Side-chain changes in a minibinder against a sponge acetyltransferase

The target was thialysine N-epsilon-acetyltransferase-like isoform X1 from Sycon ciliatum.

Target sequence: MSVKDLKETMAEPVRLREATAEDMPAVSGLLKAFLPFVEEPGLHEMVTTEDLIRDGFGDRRYFTILLLELVKDGEAALAIGYTMYFYKYSYGGRSLYMEAIFVLPEHHRKGYGKVIMRHLAKLALENHCRSLTWQGVLDRPSANFYRSLGAKDRSDVSDFQLDVEGMMGLIEGAT

Starting binder sequence: SRRARRRVRRILRRYRYGIAFRLEQAGGNRALARRAMRSMLDYLKEEYPDLTPEEIRLLADVLDSVTDAEAFEEALR

Predicted starting complex, target first:
């Protein structure tokens, strides 16, 4: 057993727990805590706690959040990060899409990113997904982490977007 | 110094939501809040290796004095 393996197994015990509607205020706080690390901070309106409850726990589920929690005997679990995911479908079939991964910065470099990615990979396979996919910025340190897991950047395609105003304009301009 | 206080306020404002989250999660538990703020201070010292002793003291004064998000927002003003 290598020193590196011992170091990872000696990190404080963590778990991933599926968030409930009652967790959405805390999730909203974690999303805001993430803002300093987002390349486009404040780009658009942040989702509210009400939005998260409606869209995560209403008639249709648009996302799932897993909370990364520190677990210590005799103490309440402490949320230190999260991941957000949903399933998507394409010519290759079902894939699990990771919209976000975040660990509070004081808990970095303890293997927790790998814990989250391993969990999502297991979940994807259990749900008959052909891939685990996400977007990343190729010239950032996180890309090196992803490559170390065996992930490969995909294609040269770009995402296009119409915002609400653009969609409304398209609809109105048809007349 | 005036310059040190300005830099410290800028850093605290950059992390204001993350600090508030940790304090809200503590839920009034003073020991948990102090532990979270100590961890935050340690992170900031690593993130900003050029912090002066005065700046570190000013950060510590704020972070050690707050036990809830409301107290933190008041101290940030």
């Amino acid at each position: 057993m290598s020193v590196k393996d011992l170091k990872e197994t000696m990190a404080e015990p963590v778990r991933l727990r599926e968030a409930t509607a009652e967790d959405m205020p805390a999730v909203s706080g974690l999303l805001k805590a993430f803002l300093p690390f987002v390349e486009e901070p404040g780009l658009h309106e942040m989702v509210t706690t009400e939005d998260l409850i409606r869209d995560g726990f209403g008639d249709r589920r648009y996302f799932t959040i897993l909370l990364l929690e520190l677990v210590k005997d005799g103490e309440a679990a402490l949320a230190i990060g999260y991941t957000m995911y949903f399933y998507k479908y394409s010519y290759g079939g079902r894939s699990l899409y990771m919209e976000a991964i975040f660990v509070l910065p004081e808990h970095h470099r303890k293997g927790y990113g790998k814990v989250i990615m391993r969990h999502l990979a297991k979940l994807a396979l259990e749900n008959h997904c052909r891939s685990l996919t996400w977007q990343g910025v190729l010239d950032r340190p996180s890309a090196n982490f992803y490559r170390s897991l065996g992930a490969k950047d995909r294609s040269d395609v770009s995402d296009f977007q119409l915002d609400v105003e653009g969609m409304m304009g398209l609809i109105e301009g048809a007349t | 110094s005036r310059r040190a206080r300005r830099r410290v306020r800028r850093i605290l404002r950059r992390y204001r939501y993350g600090i508030a989250f940790r304090l809200e999660q503590a839920g009034g538990n003073r020991a948990l809040a102090r532990r979270a703020m100590r961890s935050m201070l340690d992170y900031l010292k690593e993130e900003y290796p050029d912090l002066t002793p005065e700046e570190i003291r000013l950060l510590a004064d704020v972070l050690d004095s707050v036990t809830d998000a409301e107290a933190f927002e008041e101290a940030l003003r």

None of these binders was made or tested, so every structure and binding effect is a prediction.

The first mutant, Y43E, was predicted to bind far less strongly than the starting design, which remained the baseline. Tyr43, on the binder's second helix, had rested against the target's Pro105 and Glu106, but with glutamate the binder could not be placed reliably. Losing the ring and bringing a negative charge near Glu106 probably both hurt.

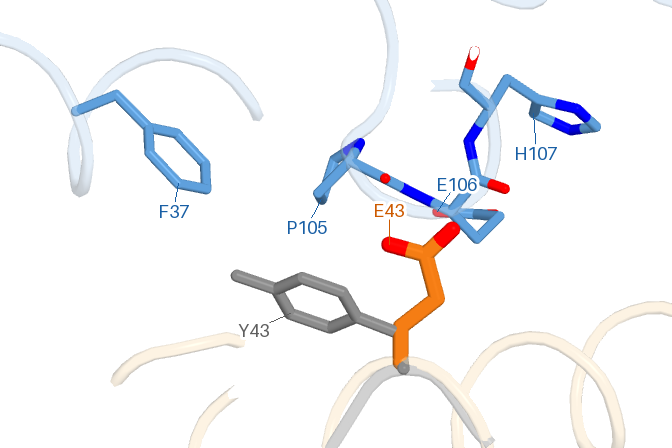
Y43E laid onto the earlier pose near target Pro105 and Glu106, with the old side chain gray, the new one orange and target residues blue. Only one of the repeated predictions is pictured each time, with dashes for its possible hydrogen bonds; the discussion ignores those that don't recur across predictions.

R14N/R22F/Q25L pushed predicted binding sharply downward and left no dependable pose. On the binder's first helix, Arg14 and Gln25 had hydrogen-bonded to the target backbone at Pro36 and Ala79, respectively, while Arg22 touched Leu104 and formed a salt bridge with Glu106. Asparagine is much shorter than arginine, and the other new side chains are nonpolar, so any of these bonds may have been missed.

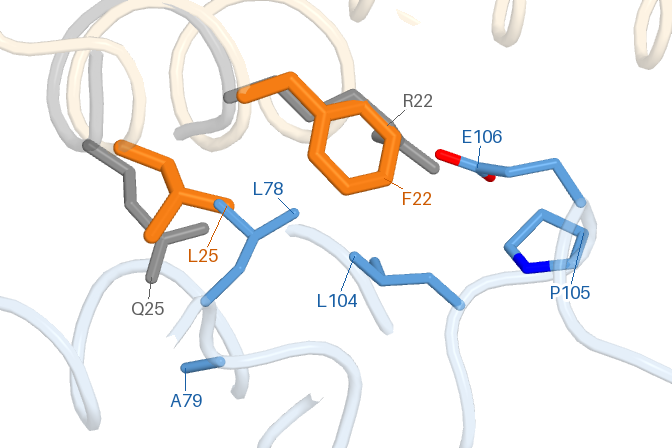
Q25L and R22F laid onto the earlier pose near target Leu78, Ala79, Leu104 and Glu106.

Modelled binding by R14K/R22Y trailed that of the baseline, and its placement was uncertain. Lysine kept the positive charge at binder position 14 but lacked arginine's branched hydrogen-bonding tip, and tyrosine could not form a salt bridge with the target's Glu106. Either change could have been responsible.

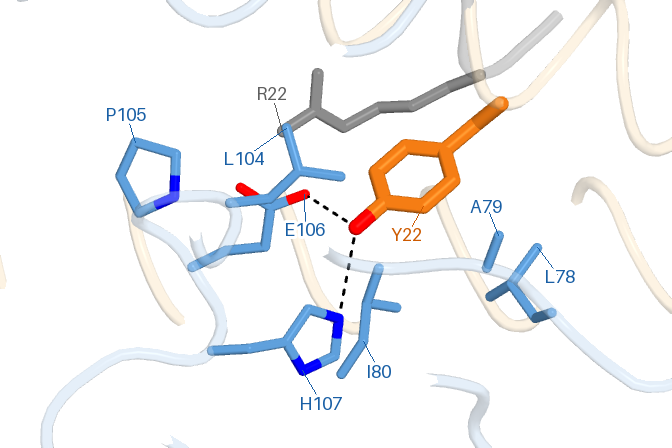
R22Y near target Leu104, Pro105 and Glu106.

Judged against the baseline, Y43W conferred improved predicted binding and was carried forward. The binder's new tryptophan kept the contacts with the target's Pro105 and Glu106 and also reached Phe37. Its larger ring system presumably covered more nonpolar surface, bridging a target loop and a neighboring helix.

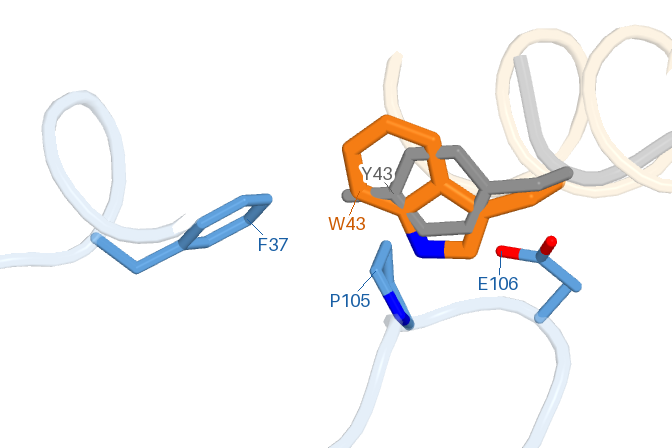
Y43W with target Phe37, Pro105 and Glu106.

Applied to this binder, Y15F was predicted to be about neutral and was not adopted. At this first-helix position, both rings lay against the target's Pro36 and Phe37, suggesting that the tyrosine hydroxyl contributed little.

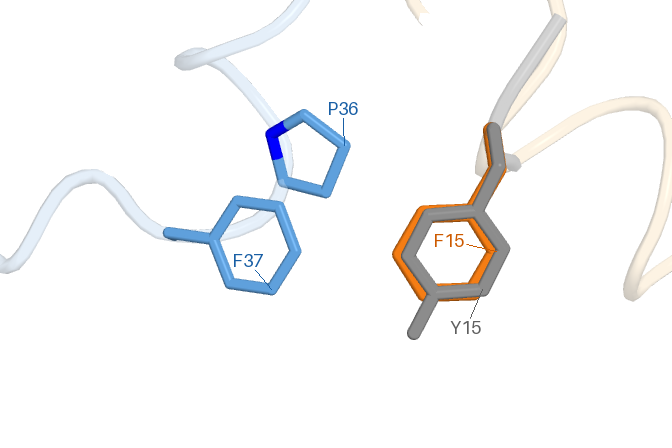
Y15F beside target Pro36 and Phe37.

The F21H/R22Y mutant was expected to bind far less strongly than the baseline. The binder's Phe21 had nestled among the target's Ala26, Gly29, Leu30 and Leu104. Histidine lost Leu104 but hydrogen-bonded to the Ala79 backbone, while binder Tyr22 replaced the salt bridge to Glu106 with a hydrogen bond. The binder shifted, picking up target Ala33, Lys72 and Ala76 while its Arg14 and Tyr15 let go of Pro36. The new contacts apparently did not repay the lost packing and charge pairing.

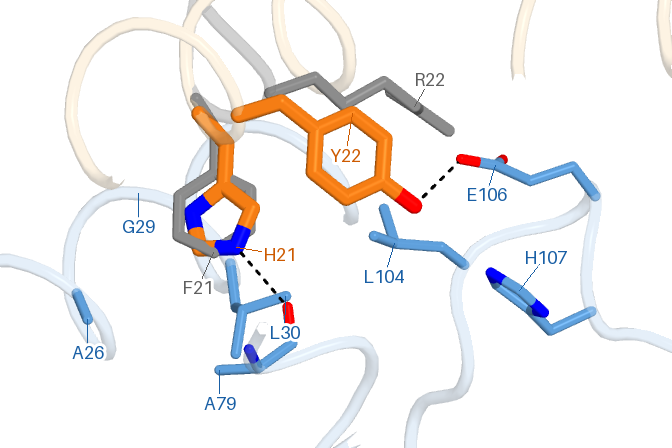
F21H and R22Y among target Ala26, Gly29, Leu30, Ala79, Leu104 and Glu106.

R22A/W43F/F72L drove computed binding steeply downward, with no trustworthy pose. Alanine removed the side chain that paired with the target's Glu106, and phenylalanine offered less surface than tryptophan to its Phe37 and Pro105. Phe72, on the binder's fourth helix, had made no lasting target contact, though it may have supported the fold. The effects could not be separated.

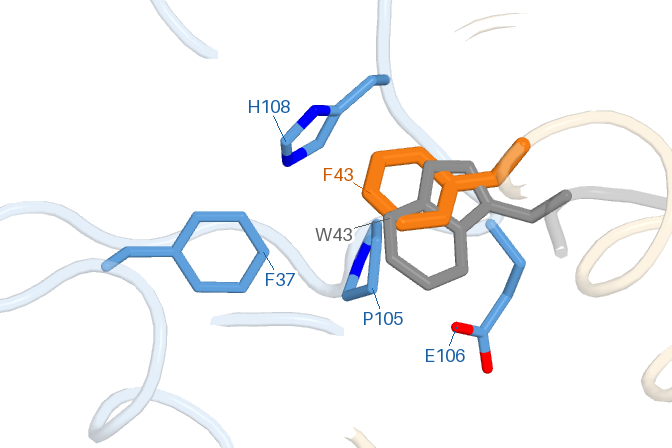
W43F near target Phe37, Pro105 and Glu106.

Predicted binding by R6E/Y15F/A36L surpassed that of the baseline, and all three changes were kept. Binder position 6 made no persistent contact before or after, and Phe15 retained the target's Pro36 and Phe37. Leu36, on the binder's second helix, reached the target's Leu78, which alanine had not. This hydrophobic contact was a plausible source of the gain, since Y15F alone had been neutral, but no mutant isolated it.

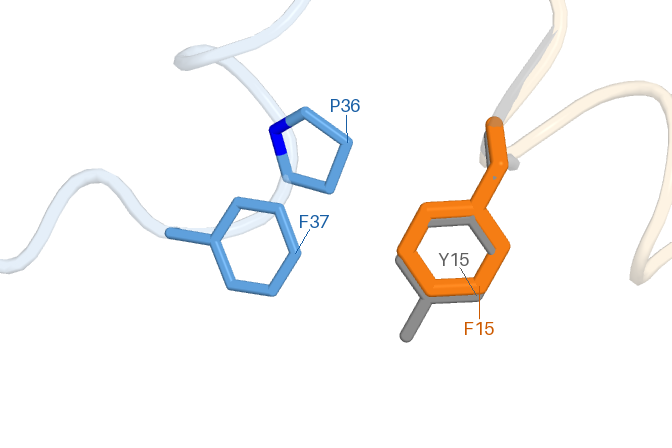
Y15F against target Pro36 and Phe37.

Relative to the new baseline, F15I/Y17F/L32T conferred greatly diminished predicted binding and an unresolved placement. Isoleucine removed the ring facing the target's Pro36 and Phe37, and binder position 17, which had leaned on the target's Lys32, lost its hydroxyl. The binder's Leu32 had no stable target contact in this baseline, although threonine may have suited its helix less well. No single cause could be assigned.

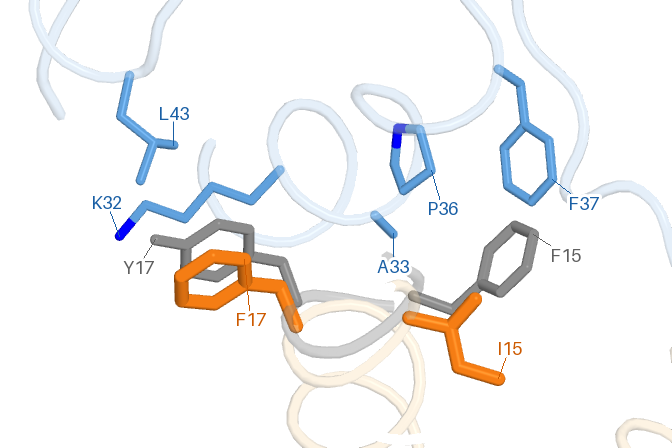
Y17F and F15I near target Lys32, Pro36 and Phe37.

R13E/M40F was predicted to be beneficial for binding, and this mutant became the baseline. Binder position 13 had no regular target contact as either residue. On the second helix, Phe40 only grazed the target's Glu106, where methionine had made no consistent contact. These contacts did not explain the gain; firmer packing within the binder or a better charge balance might have contributed.

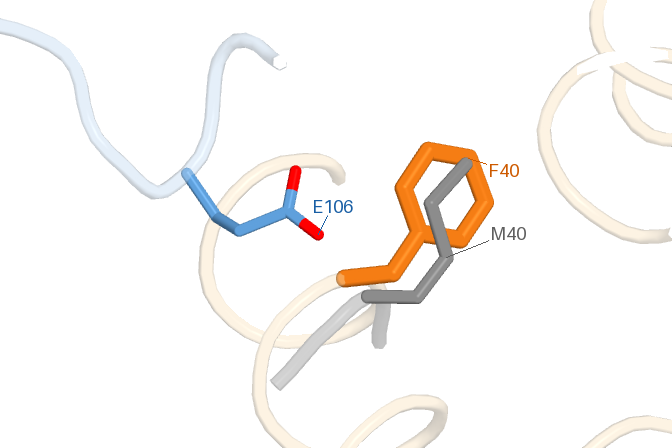
M40F beside target Glu106.

The F40E mutant was modelled as binding far less strongly than the baseline. It put a carboxylate close to the target's Glu106, and repulsion was a likely cause, perhaps along with the loss of hydrophobic bulk. Elsewhere, binder Ser39 met Glu106 and binder Glu46 formed a salt bridge with the target's Arg109, but these did not compensate.

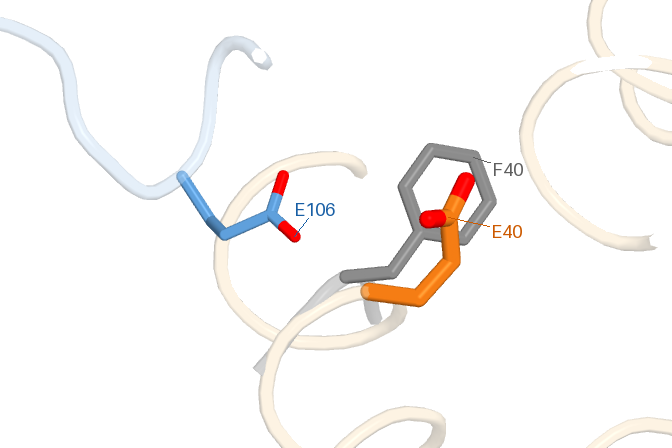
F40E beside target Glu106.

F15L moved predicted binding downward. The binder's leucine still touched the target's Pro36 but no longer reached Phe37. Since tyrosine and phenylalanine had performed alike here, the site seemed to call for an aromatic ring rather than just any hydrophobic group.

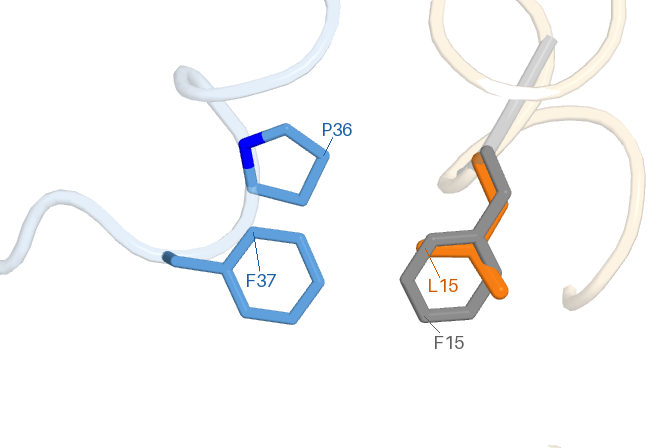
F15L near target Pro36 and Phe37.

Computed binding by G18A/F21L/R22S fell far behind that of the baseline, and no convincing pose emerged. The binder's Gly18 had just brushed the target's Ala33, so a methyl group may have crowded it. Leucine probably filled the site around the target's Leu30 and Leu104 less well than Phe21, and serine could not supply the salt bridge to Glu106. Each was a possible cause.

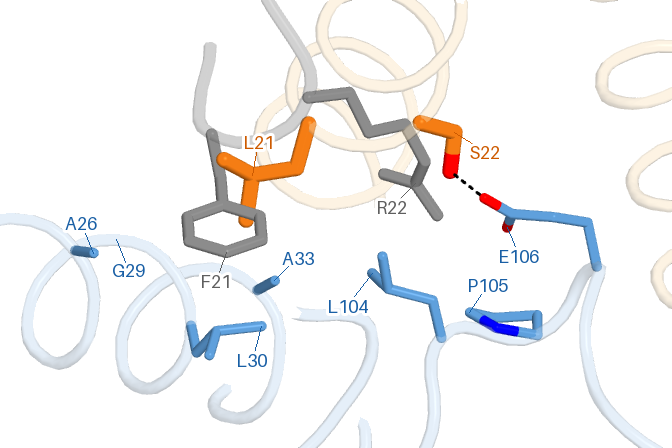
F21L and R22S near target Ala26, Gly29, Leu30, Leu104 and Glu106.

Compared with the baseline, R22H/L32M/R35D gave much poorer predicted binding. Binder His22 kept the target's Leu104 but offered Glu106 a hydrogen bond in place of a salt bridge. Met32 only skimmed the target's Leu78, which Leu32 had pressed against in this baseline. The binder's Arg35 had paired with the target's Glu75, despite lying near the positive Lys72, whereas aspartate engaged neither. The lost salt bridges likely outweighed new contacts from binder Gln25 and Ser39 to Leu78 and Glu106.

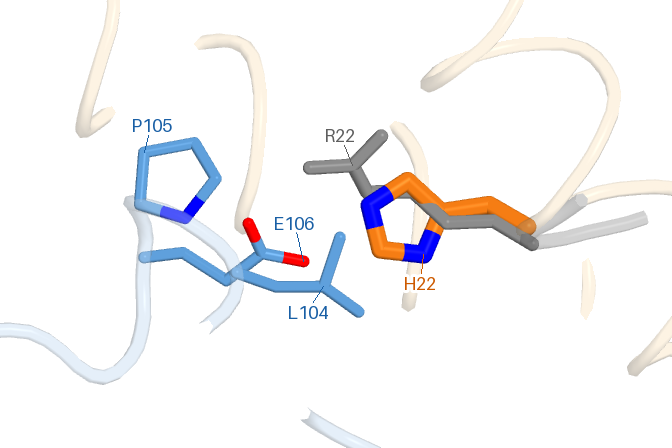
R22H with target Leu104, Pro105 and Glu106.

R22M/L32Q/F40P was predicted to be highly detrimental, and its binding position was unclear. Methionine lacked the charge to pair with the target's Glu106, glutamine put a polar group where leucine had met the target's Leu78, and proline probably distorted the binder's second helix. Their individual costs were unknown.

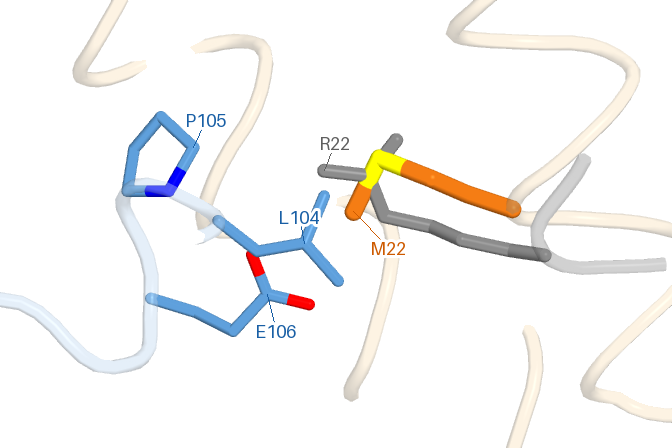
R22M near target Leu104, Pro105 and Glu106.

The best design was therefore the baseline carrying R6E/R13E/Y15F/A36L/M40F/Y43W. It was predicted to bind far better than the starting design, with a confidently modelled interface.

Final binder sequence: SRRARERVRRILERFRYGIAFRLEQAGGNRALARRLMRSFLDWLKEEYPDLTPEEIRLLADVLDSVTDAEAFEEALR

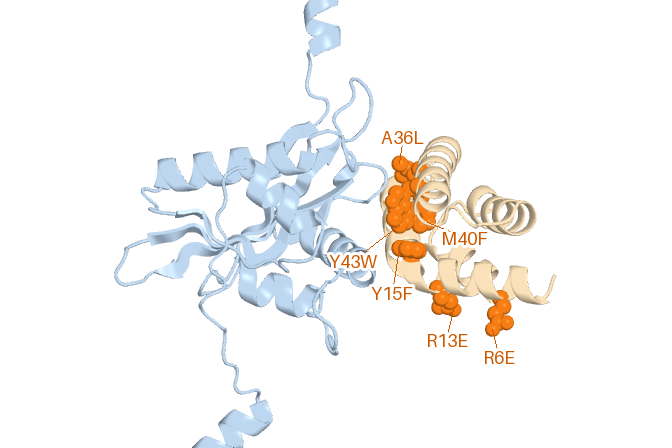
The final complex, with the target pale blue, the binder pale orange and side chains that differ from the start shown as orange spheres.

The predictions favored aromatic side chains on the binder's first two helices: tryptophan at 43 spanning the target's Phe37, Pro105 and Glu106, and phenylalanine or tyrosine at 15 against Pro36 and Phe37. The best design also kept Phe21 among the target's Ala26, Gly29, Leu30, Ala79 and Leu104, Tyr17 against Lys32, and Leu32 against Leu78. Binder Leu36 and Phe40 arrived in improved mutants, but their own contributions were unproven.

Around this packing, the predictions favored binder Arg22 and Arg35 paired with the target's Glu106 and Glu75, and binder Arg14 and Gln25 bonded to the target backbone at Pro36 and Ala79. Every mutant lacking Arg22 fared worse, though none of these four residues was changed alone. The clearest things to avoid were glutamate at binder position 40 or 43, near the target's Glu106, and replacing the ring at position 15 with an aliphatic side chain.